Design review of a nanobody against Geobacter FlgN

The target was the flagellar biosynthesis protein FlgN from Geobacter: MTAADLTALLASGEELYNLLLSEAEALLRNFDTNSAEDFEQAVACRERIMTSLDDFNGRLSALSSQGSGHGDAEQLLSSFHRLQEESTKKIVELDSLVIALARERLVTLGEEMSALARGKSALHSYEGGREERHNMSRTA

The starting nanobody, numbered sequentially rather than by an antibody scheme: QVQLQESGGGLVQAGGSLRLSCAASGNIFEYYGMGWYRQAPGKEREFVAAILGFGPTAYADSVKGRFTISRDNAKNTVYLQMNSLKPEDTAVYYCASESWKYWGQGTQVTVSS

Predicted starting complex, target first:
């Protein structure tokens, strides 16, 4: 393993983590304005980055198994592992926030669908009737 | 798309100094890892130095102590300060970026004895 080979490989890994962080940040930032298609595209983008990371990790493992001929390699790897840990922690935090927002939206949609179903039932039972939902809201 | 433009090459006497620059245009992500390679006539392109966005630098053994890589993120530029130049340093010097996906056209450095 040469310094040249390791440095080039680690540069590619850094770029992949930066892309992943940028994607995660954008998804959170644009959560309220994203369409379903935007989320599908974000998932596809994430899958492509993760595939590249799998390839990178395989190449890093293969290169590291050749052993280090110098202390520069140990410092490079140590610094890179810190980058990996910090980046992964941040990405998990960002993803957890997006998931929490998505769960909240699903709960809200379910409440709206239930209210619609109650309103439809009330209309069926009464000629021009009003929803019972309005009275229940005021007692909460 | 990233474009890289090297400058600062030229003719210098042995023992002299040159500073090479590599100006990058394009997205900021492409600047995290940058490197310098060189190719002498009839030889394969060889690694000289690199600077990674998360901090570390690395040098070929043949240039350690004589060459210094640095970057100025505000100018999107990477520098190679070459001191104590030797005739063996004569080559076309290339900069590379973004996992070495992008390369400049190169700048000639000629060191006369």
């Amino acid at each position: 393993m040469t310094a040249a080979d390791l440095t080039a490989l680690l540069a590619s890994g850094e770029e992949l983590y930066n892309l992943l962080l940028s994607e995660a940040e954008a998804l959170l930032r644009n959560f309220d304005t994203n369409s379903a298609e935007d989320f599908e595209q974000a998932v596809a983008c994430r899958e492509r980055i993760m595939t590249s990371l799998d390839d990178f990790n395989g190449r890093l493992s293969a290169l590291s198994s050749q052993g280090s001929g110098h202390g520069d390699a140990e410092q490079l790897l140590s610094s890179f592992h810190r980058l990996q840990e910090e980046s992964t922690k941040k990405i998990v935090e960002l993803d957890s926030l997006v998931i929490a927002l998505a769960r909240e939206r699903l709960v809200t949609l379910g409440e709206e669908m239930s209210a619609l179903a109650r309103g439809k039932s009330a209309l069926h039972s009464y000629e021009g009737g009003r929803e019972e939902r309005h009275n229940m809201s005021r007692t909460a | 798309q990233v474009q890289l433009q090297e400058s600062g090459g030229g003719l210098v006497q042995a023992g002299g100094s040159l500073r090479l620059s590599c100006a990058a245009s394009g997205n900021i992500f492409e600047y995290y890892g940058m490197g310098w390679y060189r190719q002498a006539p009839g030889k394969e392109r060889e690694f000289v130095a690199a600077i990674l966005g998360f901090g570390p630098t690395a040098y070929a053994d043949s240039v350690k102590g004589r060459f210094t890589i640095s970057r100025d993120n505000a100018k999107n530029t990477v520098y190679l300060q070459m001191n104590s130049l030797k005739p063996e340093d004569t080559a076309v010097y290339y900069c590379a970026s973004e996992s070495w996906k992008y390369w400049g056209q190169g700048t000639q450095v000629t060191v006369s004895s």

All structures and binding effects described here were computed predictions, and none was measured.

The first trial made the mutation G33R in the binder's CDR1, where Gly33 only grazed the target's Ala11 and Glu14. The predicted outcome for binding was a large decline, and the starting design remained the baseline. The variant had no reliable docked structure. Arginine might have paired with Glu14, but there was probably too little room for so long a side chain.

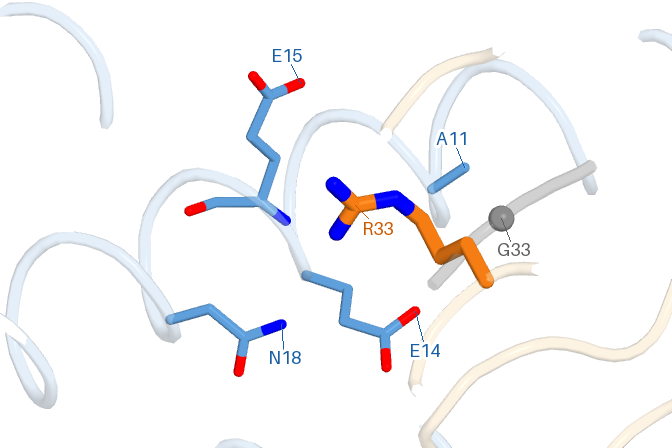
G33R beside the target's Ala11, Glu14, Glu15 and Asn18, with the old side chain in gray, the new one in orange and target residues in blue. Throughout, dashed lines are the polar contacts of just the one model drawn; the description keeps to bonds found in a majority of the models.

Trial 2 made F54V in CDR2. The binder's Phe54 lay against the target's Glu14, Ser79, Phe80 and Leu83, and its backbone hydrogen-bonded to Glu14. The predicted effect was much weaker binding, and the mutation was dropped. No dependable pose emerged. Valine is hydrophobic too, but it presumably could not reach across the surface that the ring had covered.

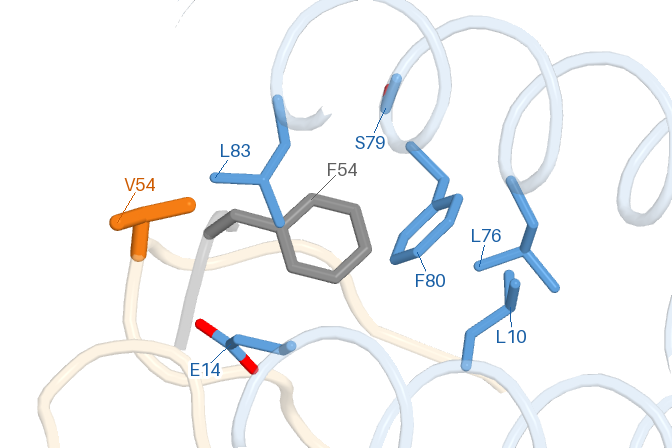
F54V overlaid on the baseline pose, near the target's Glu14, Ser79, Phe80 and Leu83.

Trial 3 changed the neighboring residue with G53D. The binder's Gly53 had a backbone hydrogen bond to the target's Glu14. Bearing this substitution, the binder was predicted to bind far less strongly than the baseline, and it could not be placed with confidence. Aspartate may have been repelled by Glu14, or the loop may have needed the backbone freedom of glycine.

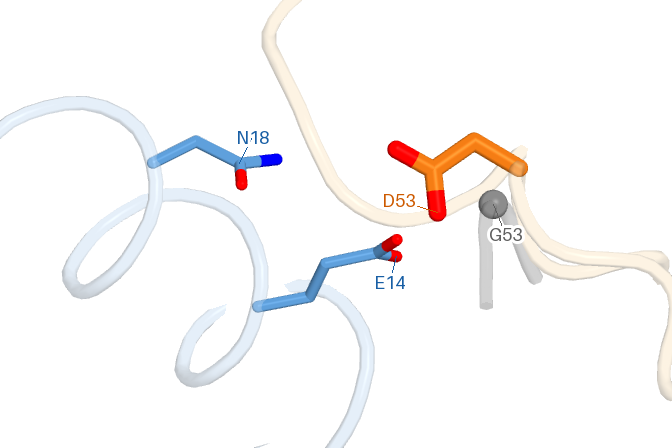
G53D overlaid on the baseline pose, with the target's Glu14 and Asn18.

Trial 4 returned to the binder's Gly33, with its faint contacts to the target's Ala11 and Glu14, and made G33E. This variant was expected to bind much less tightly than the baseline, and again its position was uncertain. Since both charges had now fared badly here, bulk or the burial of a charge seemed a likelier cause than the sign of the charge.

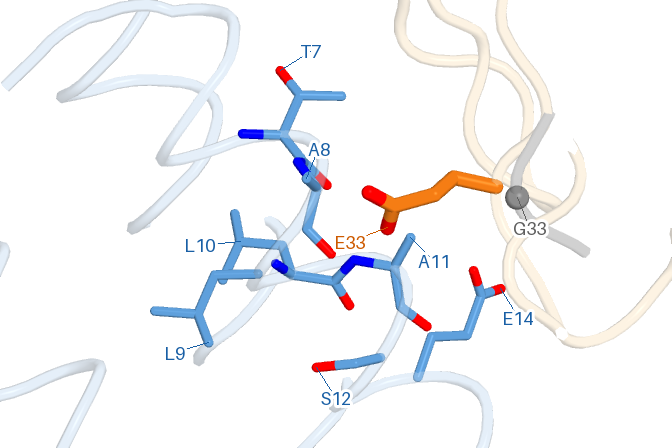
G33E overlaid on the baseline pose, along the target's stretch from Thr7 to Glu14.

Trial 5 made L52F in CDR2, where the binder's Leu52 rested on the target's Thr7, Leu10 and Ala11. For predicted binding, the mutation was beneficial, and the variant became the baseline. Phe52 kept those contacts and extended to Glu14 and Leu76. The backbone of the binder's Gly33 gained a hydrogen bond to Glu14, and framework residue Phe47 took up a contact with Thr7 that the binder's Ala50 lost. The broader ring probably filled the largely nonpolar space between the target's helices more completely.

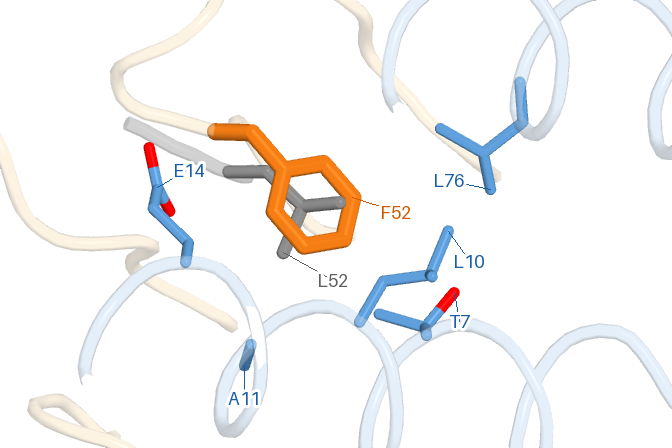
L52F among the target's Thr7, Leu10, Ala11, Glu14 and Leu76.

Trial 6 made G33A in the binder, at the glycine whose backbone now bonded to the target's Glu14. The computed outcome for binding was an improvement, and Ala33 joined Phe52 in the baseline. The alanine preserved the hydrogen bond and added packing against the target's Ala11. Taken with the arginine and glutamate results, this suggested a small gap that suited a methyl group but could not accept a long, charged side chain.

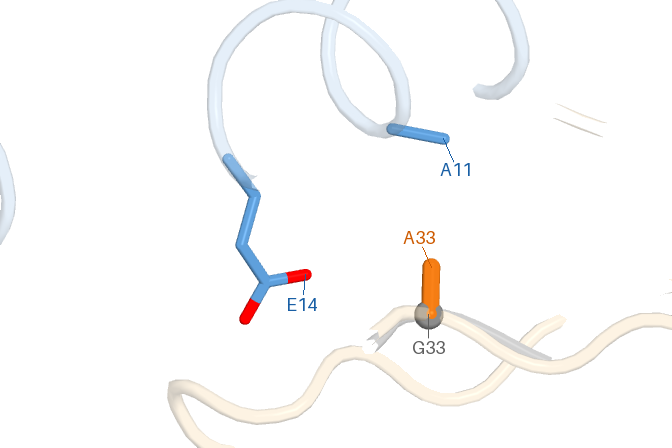
G33A next to the target's Ala11 and Glu14.

Trial 7 combined Y32N, F52Y, A58I and S99T. The binder's Tyr32 lay on the target's Glu15 and Asn18, Phe52 filled the patch around Leu10, and Ala58 brushed Thr7 and Leu76. In CDR3, Ser99 touched the target's Ser12 and hydrogen-bonded to Glu15. The expected effect of the set was much weaker binding, so the baseline stood. No credible complex was obtained. Burying a tyrosine hydroxyl at position 52 could have been costly, but no single mutation could be blamed.

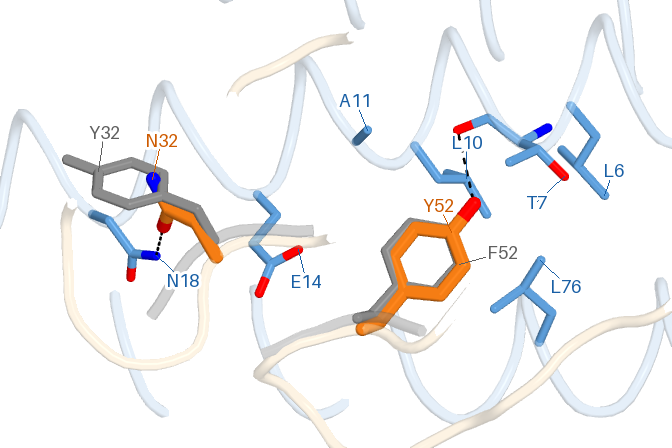
F52Y and Y32N, with target residues including Thr7, Leu10, Ala11, Glu14, Asn18 and Leu76.

Trial 8 combined Y31L, F54V, P56S and S99E. The binder's Tyr31 made a backbone hydrogen bond to the target's Asn18, Phe54 covered the patch around Phe80, Pro56 leaned on Leu76, and Ser99 met Ser12 and Glu15. With these substitutions, the binder was modelled as binding far less strongly, without a trustworthy pose, and none was kept. F54V had been very damaging alone and could have accounted for the result. Placing Glu99 near the target's Glu15 may have added repulsion.

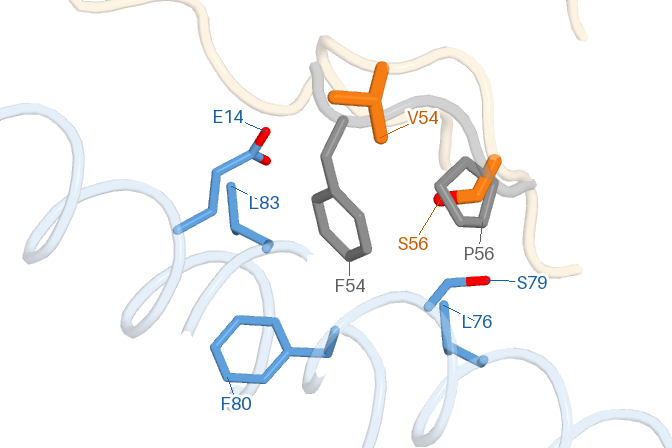
F54V and P56S overlaid on the baseline pose, facing the target's Glu14, Leu76, Ser79, Phe80 and Leu83.

Trial 9 made P56A, removing the CDR2 proline that contacted the target's Leu76. The variant was predicted to bind about as tightly as the baseline and was not adopted. Ala56 only skimmed Leu76 and Ser79, while the binder's Phe54 picked up Leu76 and Phe52 lost its contact with Glu14. The proline ring appeared dispensable, perhaps because Phe54 could make up the packing.

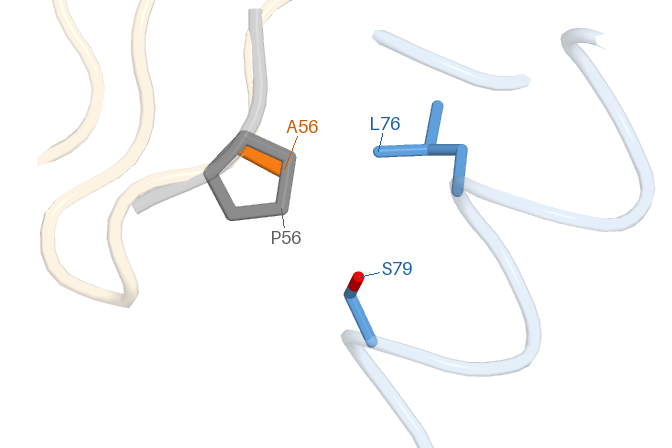
P56A beside the target's Leu76 and Ser79.

Trial 10 made F54R, replacing the binder's ring that lay on the target's Glu14, Ser79, Phe80 and Leu83. As far as computed binding went, the mutation was severely detrimental, and it was discarded. The variant had no convincing placement. Arginine had the length that valine lacked, but its charge probably suited Phe80 and Leu83 poorly. Both results pointed to a need for a large nonpolar side chain.

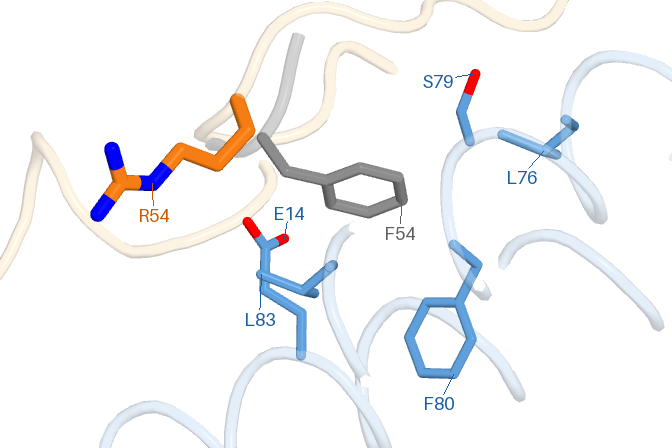
F54R overlaid on the baseline pose, with the target's Glu14, Leu76, Ser79, Phe80 and Leu83.

Trial 11 made Y32S, A58L, S99Y and K101R together. The binder's Tyr32 contacted the target's Glu15 and Asn18, Ala58 was barely within reach of Thr7 and Leu76, Ser99 met Ser12 and Glu15, and Lys101 formed a salt bridge with Glu15. The predicted outcome was a steep decline in binding, leaving the baseline unchanged.

Ser32 only grazed the target's Glu14, and Arg101 kept the salt bridge. Leu58 reached Ala3, Asp72 and Leu76, while Tyr99 lay across Ala11, Glu14 and Glu15 and hydrogen-bonded to Asn18. Despite these additions, Glu14 lost both its hydrogen bond to the binder's Ala33 and its contact with Phe52. The larger side chains may have shifted the binder off its seat, although their individual effects were not separated.

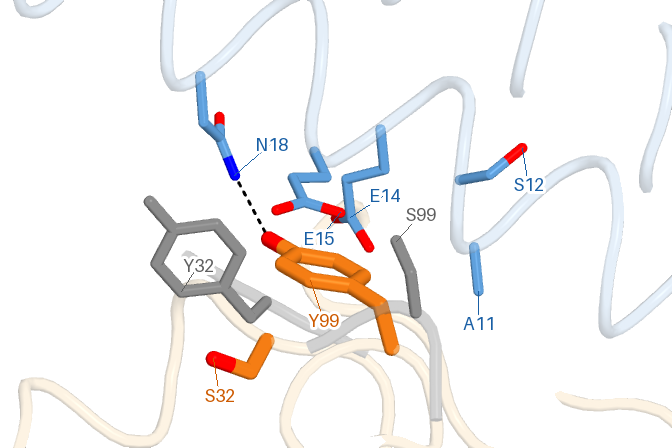
S99Y and Y32S along the target's Ala11, Ser12, Glu14, Glu15 and Asn18.

Trial 12 made S99F alone, at the binder's serine that touched the target's Ser12 and hydrogen-bonded to Glu15. The modelled effect was that binding became much weaker, so serine was retained. Phe99 packed against Ala11, Ser12 and Glu15 but could not supply the hydrogen bond, and the salt bridge from the binder's Lys101 to Glu15 also disappeared. Extra nonpolar contact apparently did not repay the loss of polar partners for that carboxylate.

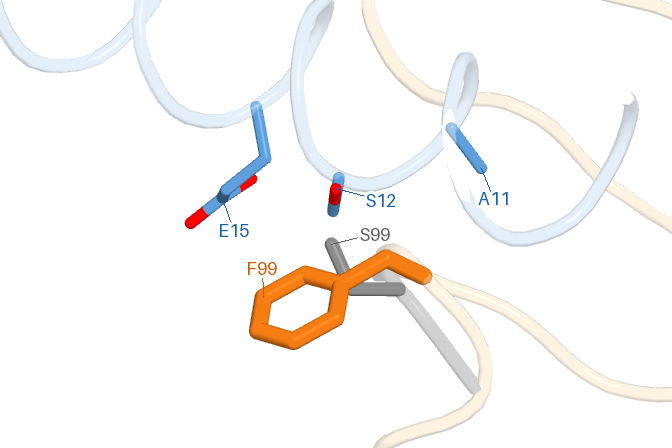
S99F against the target's Ala11, Ser12 and Glu15.

Trial 13 made Y31F in CDR1, where the binder's Tyr31 bonded to the target's Asn18 through its backbone. Bearing this substitution, the binder was expected to bind with roughly unchanged strength, and the baseline stayed. Phe31 made the same backbone bond, so the tyrosine hydroxyl seemed to contribute little.

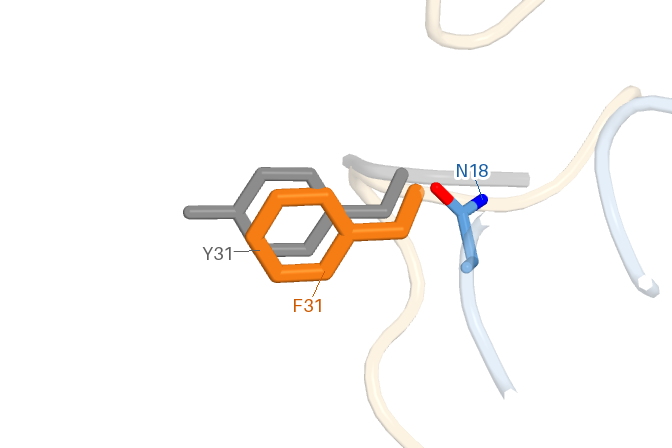
Y31F near the target's Asn18.

Trial 14 combined Y31W, Y32I, F52Y and S99H. The binder's Tyr31 and Tyr32 both met the target's Asn18, Tyr32 and Ser99 both met Glu15, and Phe52 spanned Thr7, Leu10, Ala11, Glu14 and Leu76. The variant was predicted to bind far less tightly than the baseline and was set aside. Its pose was too uncertain for contacts to explain the result. Like trial 7, it carried Tyr52 and changed positions 32 and 99, so those causes remained entangled.

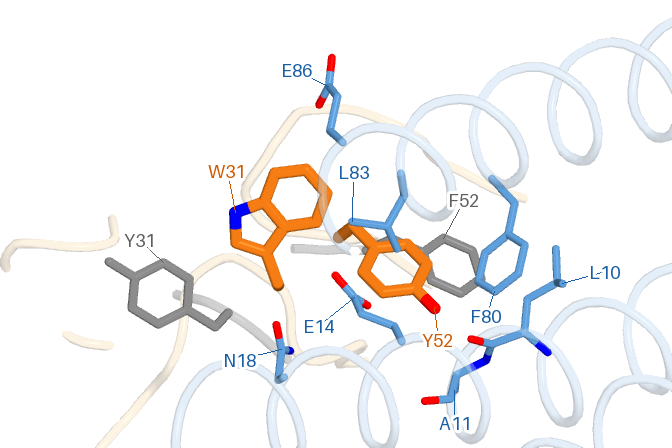
F52Y and Y31W overlaid on the baseline pose, with target residues including Leu10, Ala11, Glu14, Asn18, Phe80 and Leu83.

Trial 15 combined Y31K, Y32N, A58N and E98I. The binder's Tyr31 had its backbone bond to the target's Asn18, Tyr32 rested on Glu15 and Asn18, and Ala58 lightly touched Thr7 and Leu76. In CDR3, Glu98 sat close to the like-charged Glu15 of the target. For predicted binding, the set was beneficial, and all four mutations entered the baseline.

Lys31 kept the backbone bond, Asn32 hydrogen-bonded to Asn18, and Asn58 hydrogen-bonded to Thr7 while packing on Leu76. Ile98 made no lasting target contact, and the binder's Trp100 lost a contact with Ala11. The new hydrogen bonds and the relief of repulsion at Glu15 were plausible contributors, but none was isolated. Y32N had also appeared in trial 7, which showed that a poor combination need not rule out each of its members.

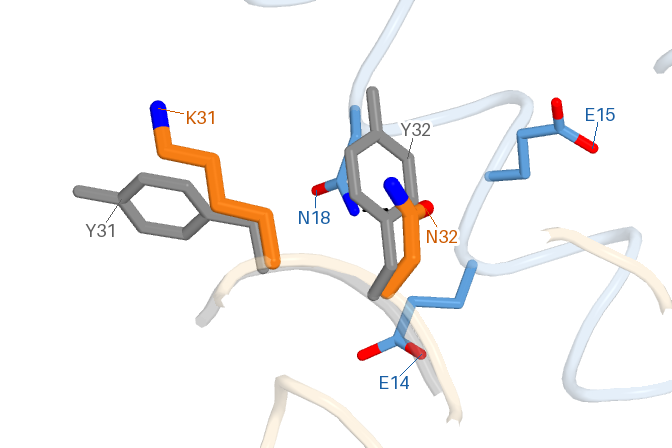
Y32N and Y31K facing the target's Glu14, Glu15 and Asn18.

That variant was the best overall, with a confidently modelled interface and far better predicted binding than the start. It carried Y31K, Y32N, G33A, L52F, A58N and E98I: QVQLQESGGGLVQAGGSLRLSCAASGNIFEKNAMGWYRQAPGKEREFVAAIFGFGPTNYADSVKGRFTISRDNAKNTVYLQMNSLKPEDTAVYYCASISWKYWGQGTQVTVSS

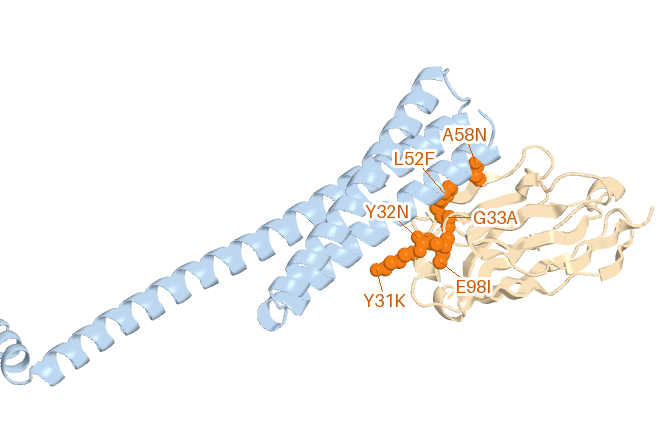
The final complex, with the target in pale blue, the binder in pale orange and the side chains that differ from the start as orange spheres.

The predictions favored a binder anchored on the target's helices by two phenylalanines: Phe52 over Thr7, Leu10, Ala11 and Leu76, and Phe54 over Ser79, Phe80 and Leu83. Between them lay the target's Glu14, held by the backbone of binder residues 33, 53 and 54, with alanine preferred at 33 and glycine best left at 53. Around this core, the best design offered asparagines at 32 and 58 to the target's Asn18 and Thr7, a small Ser99 and an uncharged residue 98 on the Glu15 side, and framework support from Phe47 and a salt bridge between Lys64 and the target's Asp72. Positions 31 and 56 tolerated some change. The predictions argued against long charged side chains at 33, aspartate at 53, a small or charged residue at 54 and a bulky ring at 99. Tyrosine at 52 remained suspect, though it was never tried alone.